Biochemist: The target is a nucleotidyltransferase from a Chloroflexota bacterium: MVESIDDRLNLARELLQVARDEFAKAEEAKGRAAVIGLRNACGKGWLAALEATNWYFLMQGVSESQLPENDRGRKYFAAQYMDRSMRRAYLEMRETFHIDGYYDASVDFDDMPRHFSELEEYIDAMEESGRNGSG

The starting design is a 71-residue minibinder: MTPEEIAEILIKEAEKTGSEEDAKEVFGILENFLKYGGTVQTIINAVEDNLDPEAVPELLAKAEELKKALQ

Modelled complex:
């Protein structure tokens, strides 16, 4: 029951695994199908980052009904609730997975394992900060 | 001086030292401040995070000046 908040963090990690799996399939495809698969994988990666980020906001005391509903709101909540290094990490995840990956399809396939590792580190950082924020 | 008045000063500064797009970003920060609340530090953080890096140092210097004037 308290676990319902942790369900977001679990979902974030599940979405990361889905993203990895979809990327692996995209690597086996050719031409347009590979690009579409890459975009889908990046979309799942972005959703993973979003779930971890919203979990962090909940841990800061934001209610479910007050979670940001759009990109501008999330950037504002990051400005309000995250320290500078966390905000930079959030914006980096957004740039890699949302902008370069999903919308622009401009991320290099060879870089994706590193990007997924950075996303995993982002999720871990959100969990650490959220659980240890009160000290 | 209210955080809203500070945001208006920052919008004017962004128009002077940045682009039209930077001014629109500062206006969006004001809208979010009115909707969600926050502090002058929230506005400063949002400016740092979202505006053209070339405009950010001058805007941040102005914002810190205004923040100190309120103390």
């Amino acid at each position: 029951m308290v676990e319902s908040i942790d369900d977001r963090l679990n979902l974030a990690r599940e979405l990361l695994q889905v993203a990895r799996d979809e990327f692996a399939k995209a690597e086996e495809a050719k031409g347009r199908a590979a690009v579409i698969g890459l975009r889908n994988a990046c979309g799942k990666g972005w959703l993973a980052a979003l779930e971890a980020t919203n979990w962090y906001f909940l841990m800061q005391g934001v209610s479910e009904s007050q979670l940001p509903e759009n990109d501008r709101g999330r950037k504002y909540f990051a400005a309000q609730y995250m320290d500078r290094s966390m905000r930079r990490a959030y914006l980096e995840m957004r740039e890699t997975f949302h902008i370069d990956g999903y919308y622009d399809a401009s991320v290099d396939f060879d870089d994706m394992p590193r990007h997924f590792s950075e996303l995993e580190e982002y999720i871990d950082a959100m969990e650490e900060s959220g659980r240890n924020g009160s000290g | 001086m209210t955080p809203e008045e500070i945001a208006e000063i920052l919008i004017k500064e962004a128009e002077k030292t940045g682009s039209e797009e930077d001014a629109k970003e500062v206006f969006g920060i004001l809208e979010n401040f009115l909707k969600y609340g926050g502090t002058v530090q929230t506005i400063i953080n949002a400016v740092e995070d979202n505006l053209d890096p070339e405009a950010v140092p001058e805007l941040l210097a102005k914002a810190e000046e205004l923040k100190k004037a309120l103390q």

Where do they meet?

Structural biologist: On a helical patch of the target. Tyr76, Phe77, Ala79 and Leu91 offer nonpolar surface, alongside Gln80 and the positively charged Arg72, Lys75, Arg84 and Arg87. The binder faces it with helices 2 and 3 and the loop between them. All structures and binding effects here come from computation, not measurement.

Biochemist: How does the first round's edit, A46Y, affect binding?

Structural biologist: Positively, by prediction. Ala46, on the binder's helix 3, only grazes the target's Ala79. Tyrosine reaches across Lys75, Tyr76 and Ala79, probably filling space a methyl group leaves empty. Although the binder's Phe33 loses contact with Tyr76, this becomes the working design.

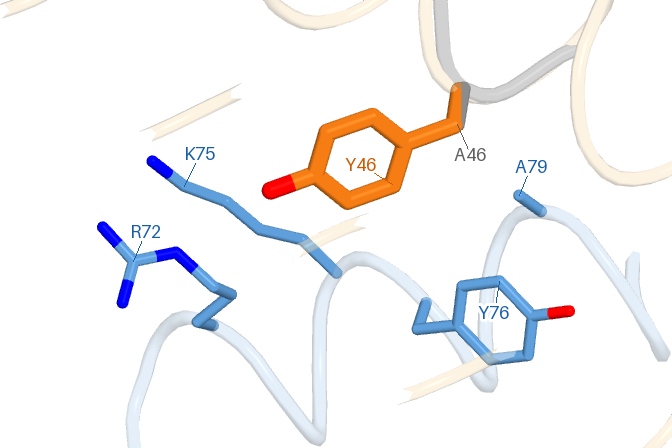
A46Y, with the old side chain gray, the new one orange, and target residues Arg72, Lys75, Tyr76 and Ala79 blue. Only one of the repeated predictions is pictured each time, with dashes for its possible hydrogen bonds; the description keeps to bonds found in a majority of the models.

Biochemist: Do Y36L and D49I together make it a better binder?

Structural biologist: No, a far worse one, by prediction. The binder's Tyr36 normally rests against the target's Tyr76 and Phe77, while its Asp49 touches Leu91 and forms a salt bridge with Arg87. Without that ring and that charge, the variant can't be placed reliably. Either loss could be responsible.

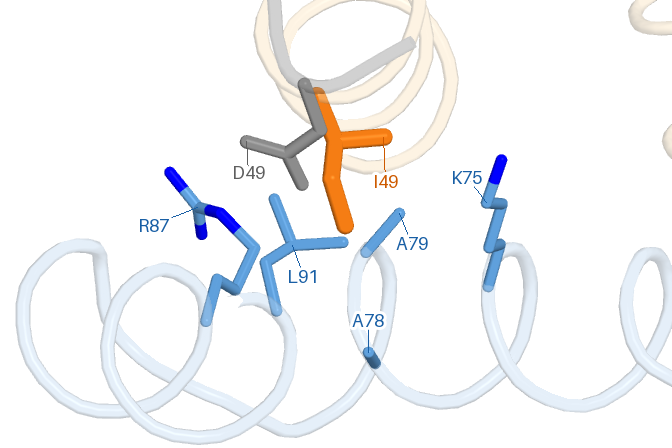
D49I near the target's Lys75, Ala79, Arg87 and Leu91.

Biochemist: Does N50Q strengthen or weaken the complex?

Structural biologist: It weakens the modelled complex. At this helix 3 position, both asparagine and the longer glutamine lie against the target's Lys75, so the contacts don't explain the difference.

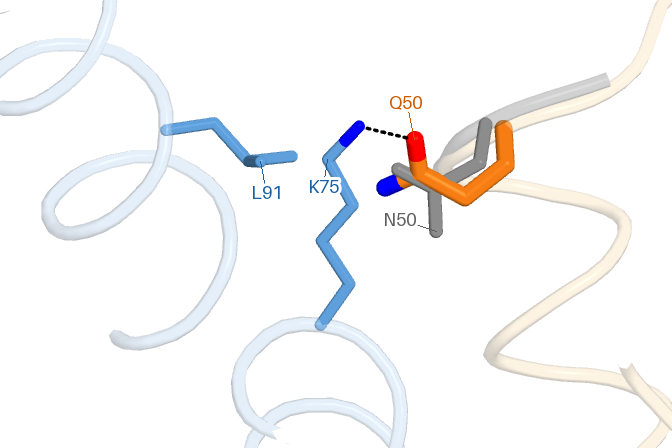
N50Q beside the target's Lys75 and Leu91.

Biochemist: Would you label Y36H with Y46K a gain, a loss or neutral?

Structural biologist: A large predicted loss, with no dependable bound arrangement. The two binder tyrosines together cover the target's Lys75, Tyr76, Phe77 and Ala79. Histidine offers less nonpolar surface, and lysine may be repelled by Lys75, but their effects can't be separated.

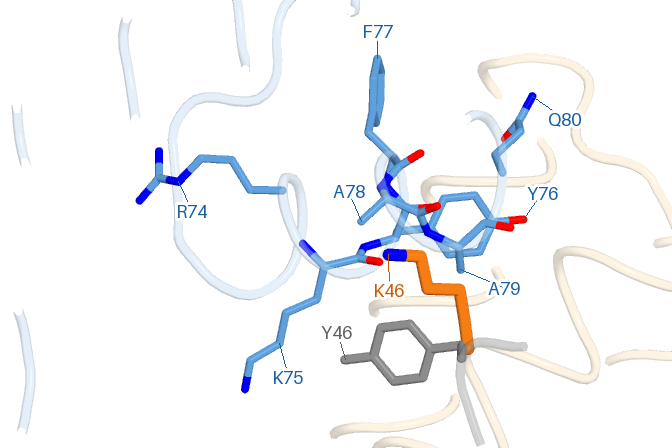
Y46K, with the variant laid onto the earlier design's pose, near the target's Lys75, Tyr76 and Ala79.

Biochemist: Is the Y46Q variant a poorer binder than the working design?

Structural biologist: Yes, it's expected to be poorer. Glutamine keeps the target's Tyr76 and Ala79 but gives up Lys75, suggesting it can't replace the ring's broad surface. The binder's Asn50 also leaves Lys75, and its Glu25 loses a salt bridge to Arg72.

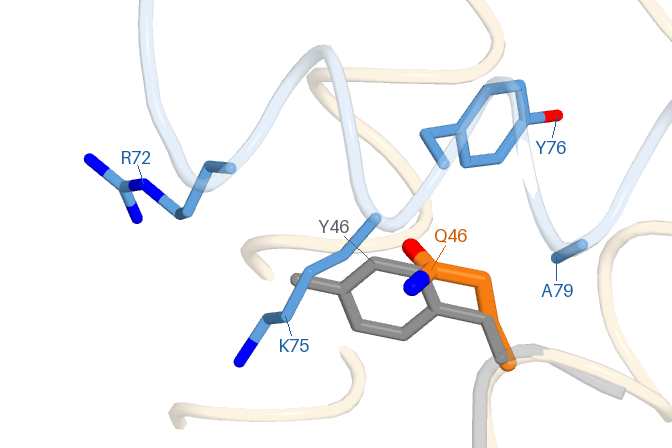
Y46Q among the target's Arg72, Lys75, Tyr76 and Ala79.

Biochemist: What's the effect of G28W on binding?

Structural biologist: Negative, as computed. Gly28, on the binder's helix 2, hardly reaches the target's Arg72, whereas tryptophan leans against it. That added contact doesn't account for a loss, though so much bulk may be awkward to accommodate.

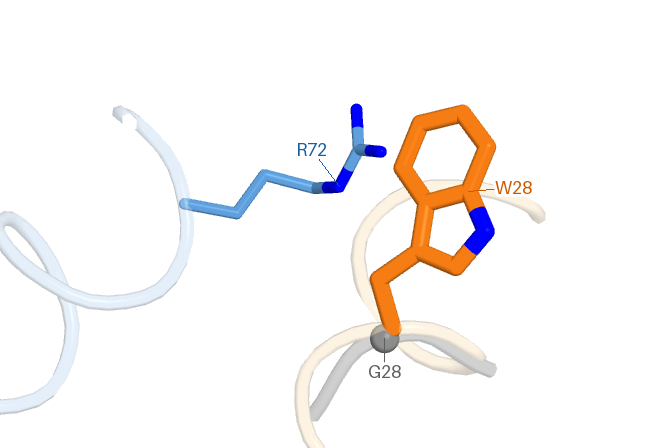
G28W next to the target's Arg72.

Biochemist: Does N50A make a better binder?

Structural biologist: No, it's predicted to be much worse. Alanine only brushes the target's Lys75, apparently too short to stand in for asparagine. The binder's Tyr36 gains contact with the target's Gly73, but its Glu25 again loses the salt bridge to Arg72.

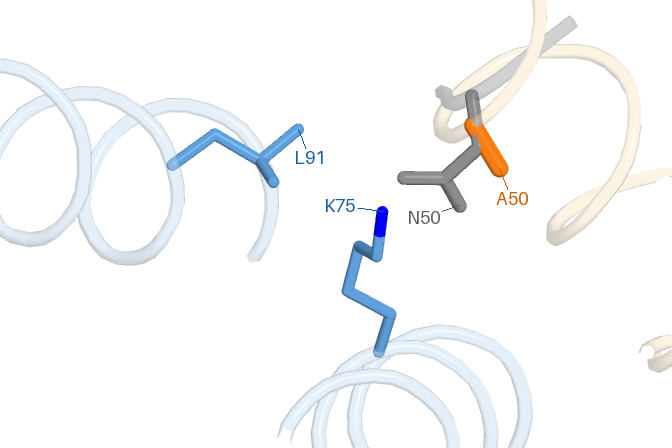
N50A with the target's Lys75 and Leu91.

Biochemist: Is the complex stronger or weaker with G38D?

Structural biologist: Weaker, in the prediction. Gly38, in the binder's loop, skims the target's Tyr76 and Gln80. Aspartate touches and hydrogen-bonds to Gln80, and the binder's Ile29 and Phe33 regain Tyr76. Those gains leave the loss unexplained; perhaps the loop needs glycine's backbone freedom.

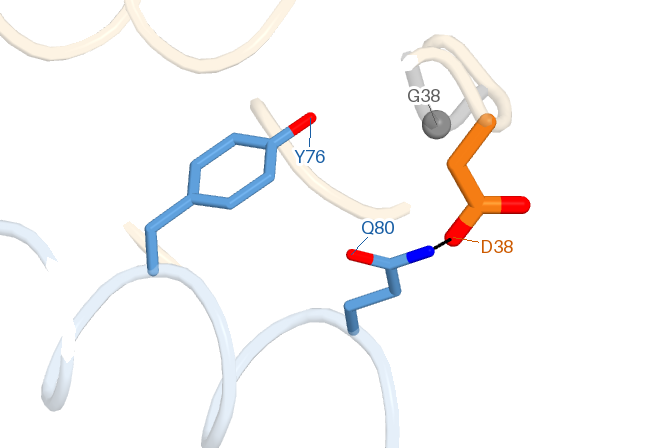
G38D near the target's Tyr76 and Gln80.

Biochemist: Gain, loss or neutral for N50I?

Structural biologist: A computed loss. Isoleucine keeps the target's Lys75 and adds Leu91, but neighboring contacts shift. The binder's Asp49 leaves Leu91 and gains a salt bridge to Arg84, while its Glu48 loses one to Arg87. The extra nonpolar contact may not repay that rearrangement and the missing amide.

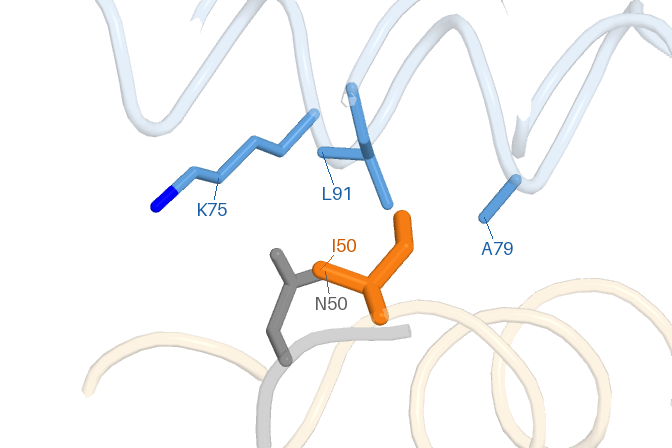
N50I among the target's Lys75, Ala79 and Leu91.

Biochemist: Is the G28A variant a poorer binder than the working design?

Structural biologist: No, it's predicted to be better. Alanine settles against the target's Arg72, which glycine scarcely meets, and the binder's Glu25 now nestles against that arginine too. A methyl group plausibly adds contact without tryptophan's bulk, and alanine generally favors a helix more than glycine does. G28A joins A46Y in the working design.

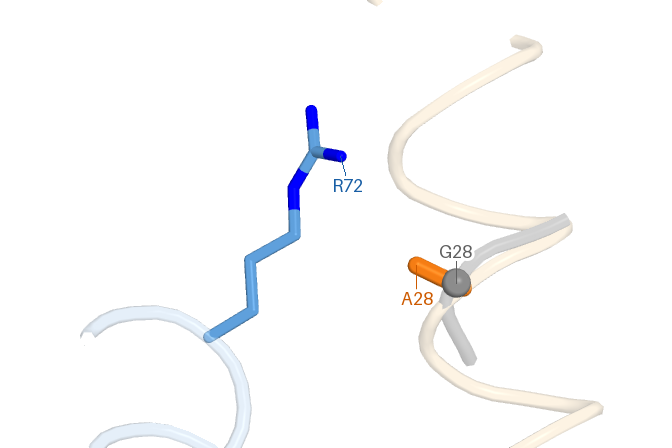
G28A next to the target's Arg72.

Biochemist: What's the effect of E13K?

Structural biologist: Negative, by prediction. Neither glutamate nor lysine makes lasting contact with the target from this spot on the binder's helix 1, so contacts offer no explanation. Reversing the charge might lessen long-range attraction to the positive site.

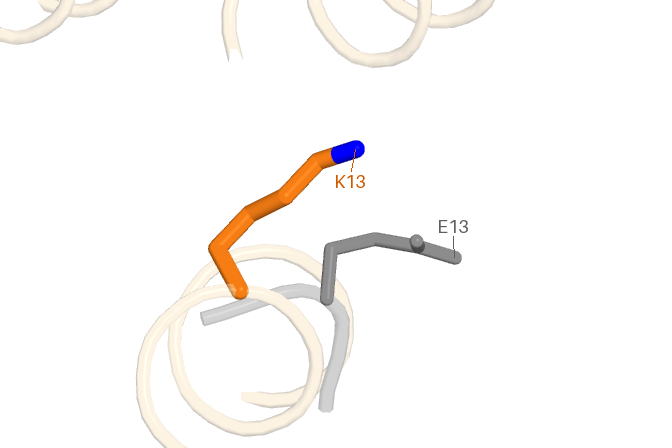
E13K, with the old binder laid onto the new pose and no target residue close enough to draw.

Biochemist: Do S19D and Y36F together improve the binder?

Structural biologist: Yes, they're predicted to. In the working design, the binder's Tyr36 now touches only Phe77; phenylalanine, lacking the hydroxyl, meets both Tyr76 and Phe77 and may fit that aromatic pair better. The binder's Glu25 loses its snug contact with Arg72. Loop position 19 has no consistent target contact before or after, but neither edit is isolated, so neither gets sole credit. Both carry forward.

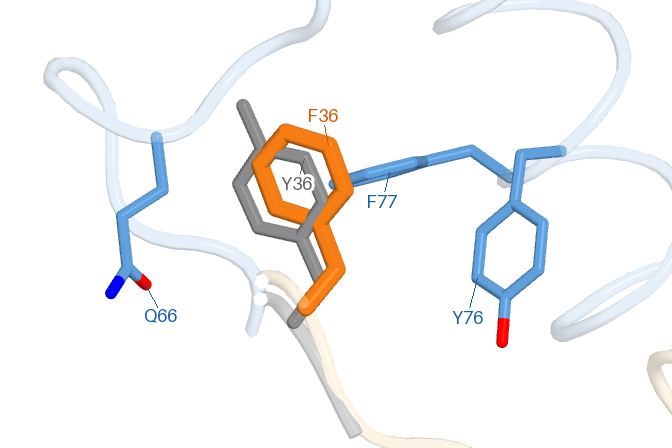
Y36F near the target's Gln66, Tyr76 and Phe77.

Biochemist: Does T42S strengthen or weaken the complex?

Structural biologist: Weakens it, as modelled. Thr42, on the binder's helix 3, sits against the target's Tyr76, Ala79 and Gln80. Serine loses Ala79, and the binder's Phe36 loses Tyr76. Threonine's methyl group seems to help keep this region closely fitted.

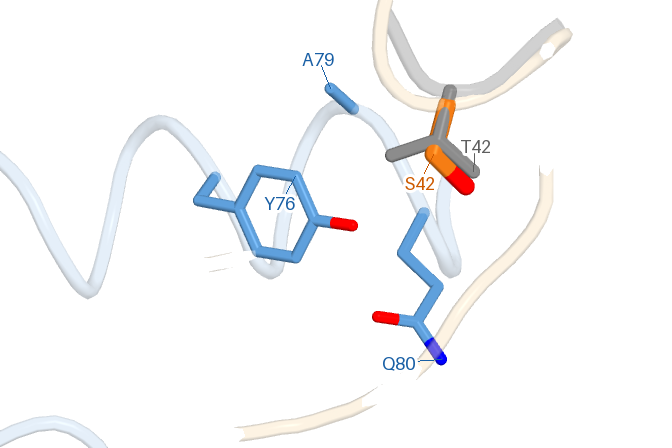
T42S beside the target's Tyr76, Ala79 and Gln80.

Biochemist: How would you label Y46M: gain, loss or neutral?

Structural biologist: A large computed loss. Methionine touches the target's Lys75, Tyr76 and Ala79, as tyrosine does, so the partners alone don't explain it. A flexible chain may be a poor substitute for a broad, rigid ring.

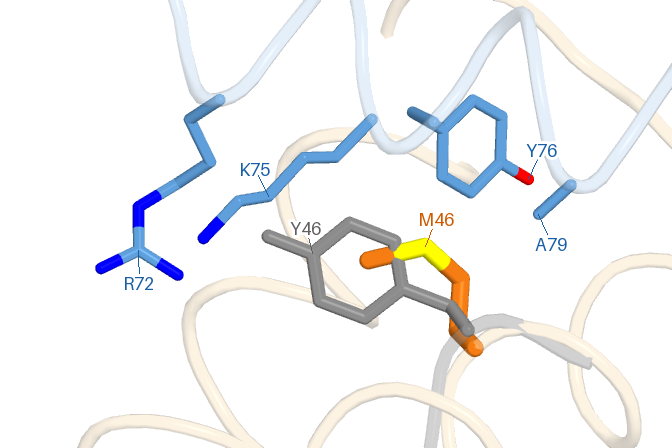
Y46M among the target's Arg72, Lys75, Tyr76 and Ala79.

Biochemist: Does Y46R give a poorer binder than the working design?

Structural biologist: Yes, far poorer in the prediction. Tyrosine's fit over the target's Lys75, Tyr76 and Ala79 gives way to an uncertain placement of the binder. Besides removing the ring, arginine brings positive charge toward Lys75, which probably suits the site badly.

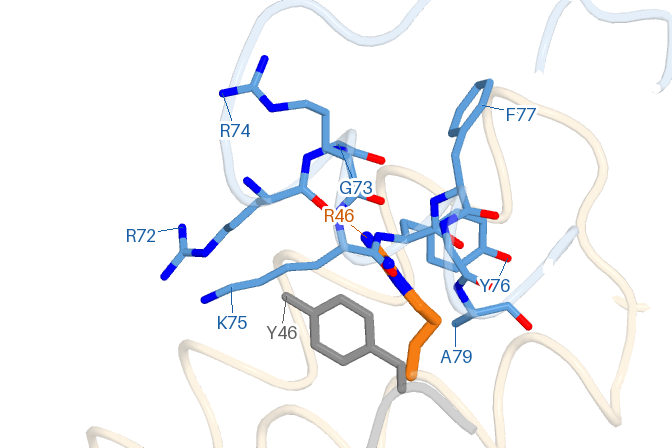
Y46R, with the variant laid onto the earlier design's pose, near the target's Arg72, Lys75, Tyr76 and Ala79.

Biochemist: What's the effect of Y46F combined with N50K?

Structural biologist: Strongly negative, as computed, and no convincing complex emerges. The binder's Tyr46 and Asn50 both normally touch the target's Lys75. The new lysine could repel it, or tyrosine's hydroxyl could matter; this round can't tell us whether phenylalanine alone would serve.

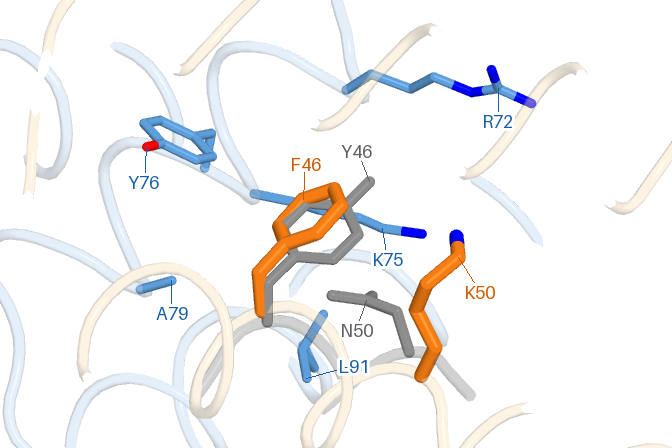
Y46F and N50K with the target's Lys75, Tyr76, Ala79 and Leu91.

Biochemist: Does N45D make this a better binder?

Structural biologist: No, it's expected to be far worse, and its position on the target is unresolved. Asn45, on the binder's helix 3, touches Ala79 and Arg87 and hydrogen-bonds to the Ala79 backbone. Aspartate is similar in shape but can't donate a hydrogen bond, which likely matters more than any attraction to Arg87.

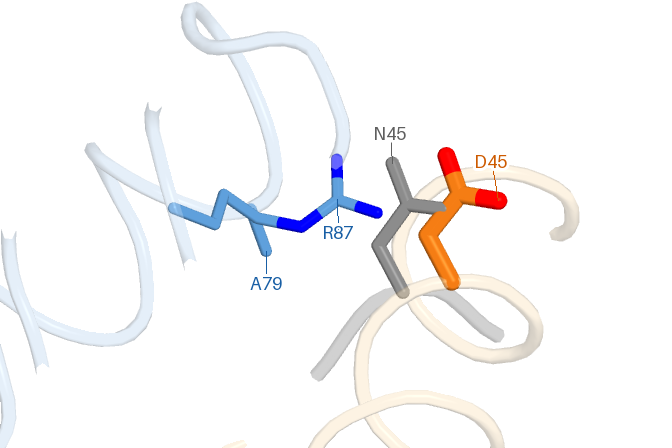
N45D near the target's Ala79 and Arg87.

Biochemist: Do N32L and Y46M together strengthen or weaken the complex?

Structural biologist: They weaken it greatly, by prediction. On the binder's helix 2, Leu32 keeps asparagine's contact with the target's Tyr76 and adds Arg72. Met46 keeps Tyr76 and Ala79 but loses Lys75. Since Y46M alone is already very costly, leucine's own effect is unclear.

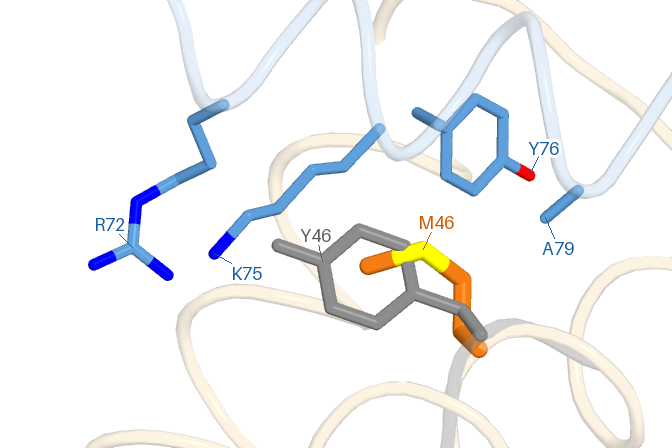
Y46M beside the target's Arg72, Lys75, Tyr76 and Ala79.

Biochemist: Is Y46H a gain, a loss or neutral?

Structural biologist: A large predicted loss. Histidine retains the target's Lys75, Tyr76 and Ala79, so no missing partner explains it. Its smaller, more polar ring presumably covers them less well than tyrosine's.

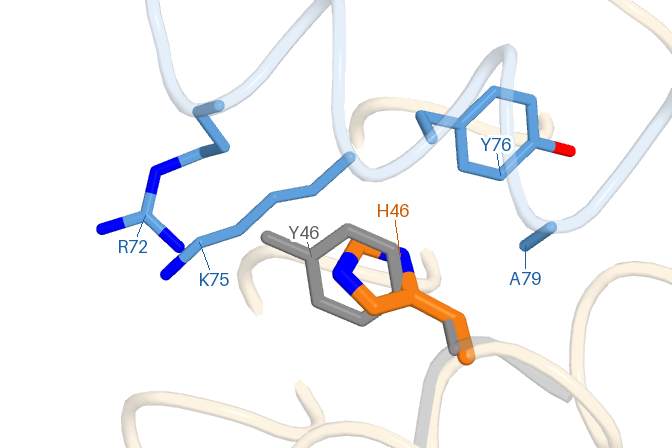
Y46H among the target's Arg72, Lys75, Tyr76 and Ala79.

Biochemist: Which design comes out best overall?

Structural biologist: The one carrying S19D, G28A, Y36F and A46Y. Its interface is modelled with confidence, and it is predicted to bind far better than the starting design: MTPEEIAEILIKEAEKTGDEEDAKEVFAILENFLKFGGTVQTIINYVEDNLDPEAVPELLAKAEELKKALQ

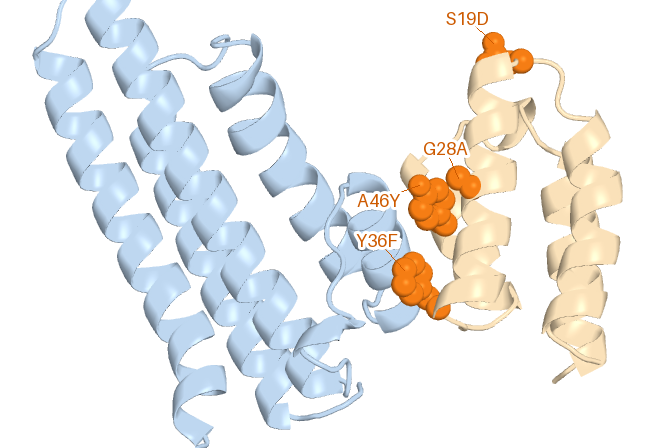
The whole final complex, with the target pale blue, the binder pale orange, and the side chains that differ from the start as orange spheres.

Biochemist: So what does this target want from a binder?

Structural biologist: The predictions favor close coverage of its Tyr76 and Ala79. On the binder's helix 3, that means tyrosine at 46, which also reaches Lys75, threonine at 42, and asparagine at 45 to hydrogen-bond with the Ala79 backbone. Asparagine is preferred at 50, against Lys75. The binder's Glu48 and Asp49 pair with Arg84 and Arg87, though neither is tested alone.

On helix 2, they favor a small alanine at 28 against the target's Arg72 and, on the evidence of paired edits only, phenylalanine at 36 against Tyr76 and Phe77. The binder's Glu25 pairs with Arg72, while its Asn32 and the backbone of loop residue Gly37 engage Tyr76.

They argue against smaller, flexible or positive replacements for the binder's Tyr46, and against lysine at 13, tryptophan at 28, serine at 42, aspartate at 38 or 45, and glutamine, alanine or isoleucine at 50. Several of those edits add contacts yet lower predicted binding, so a side chain's size and chemistry appear to matter more than how many residues it touches.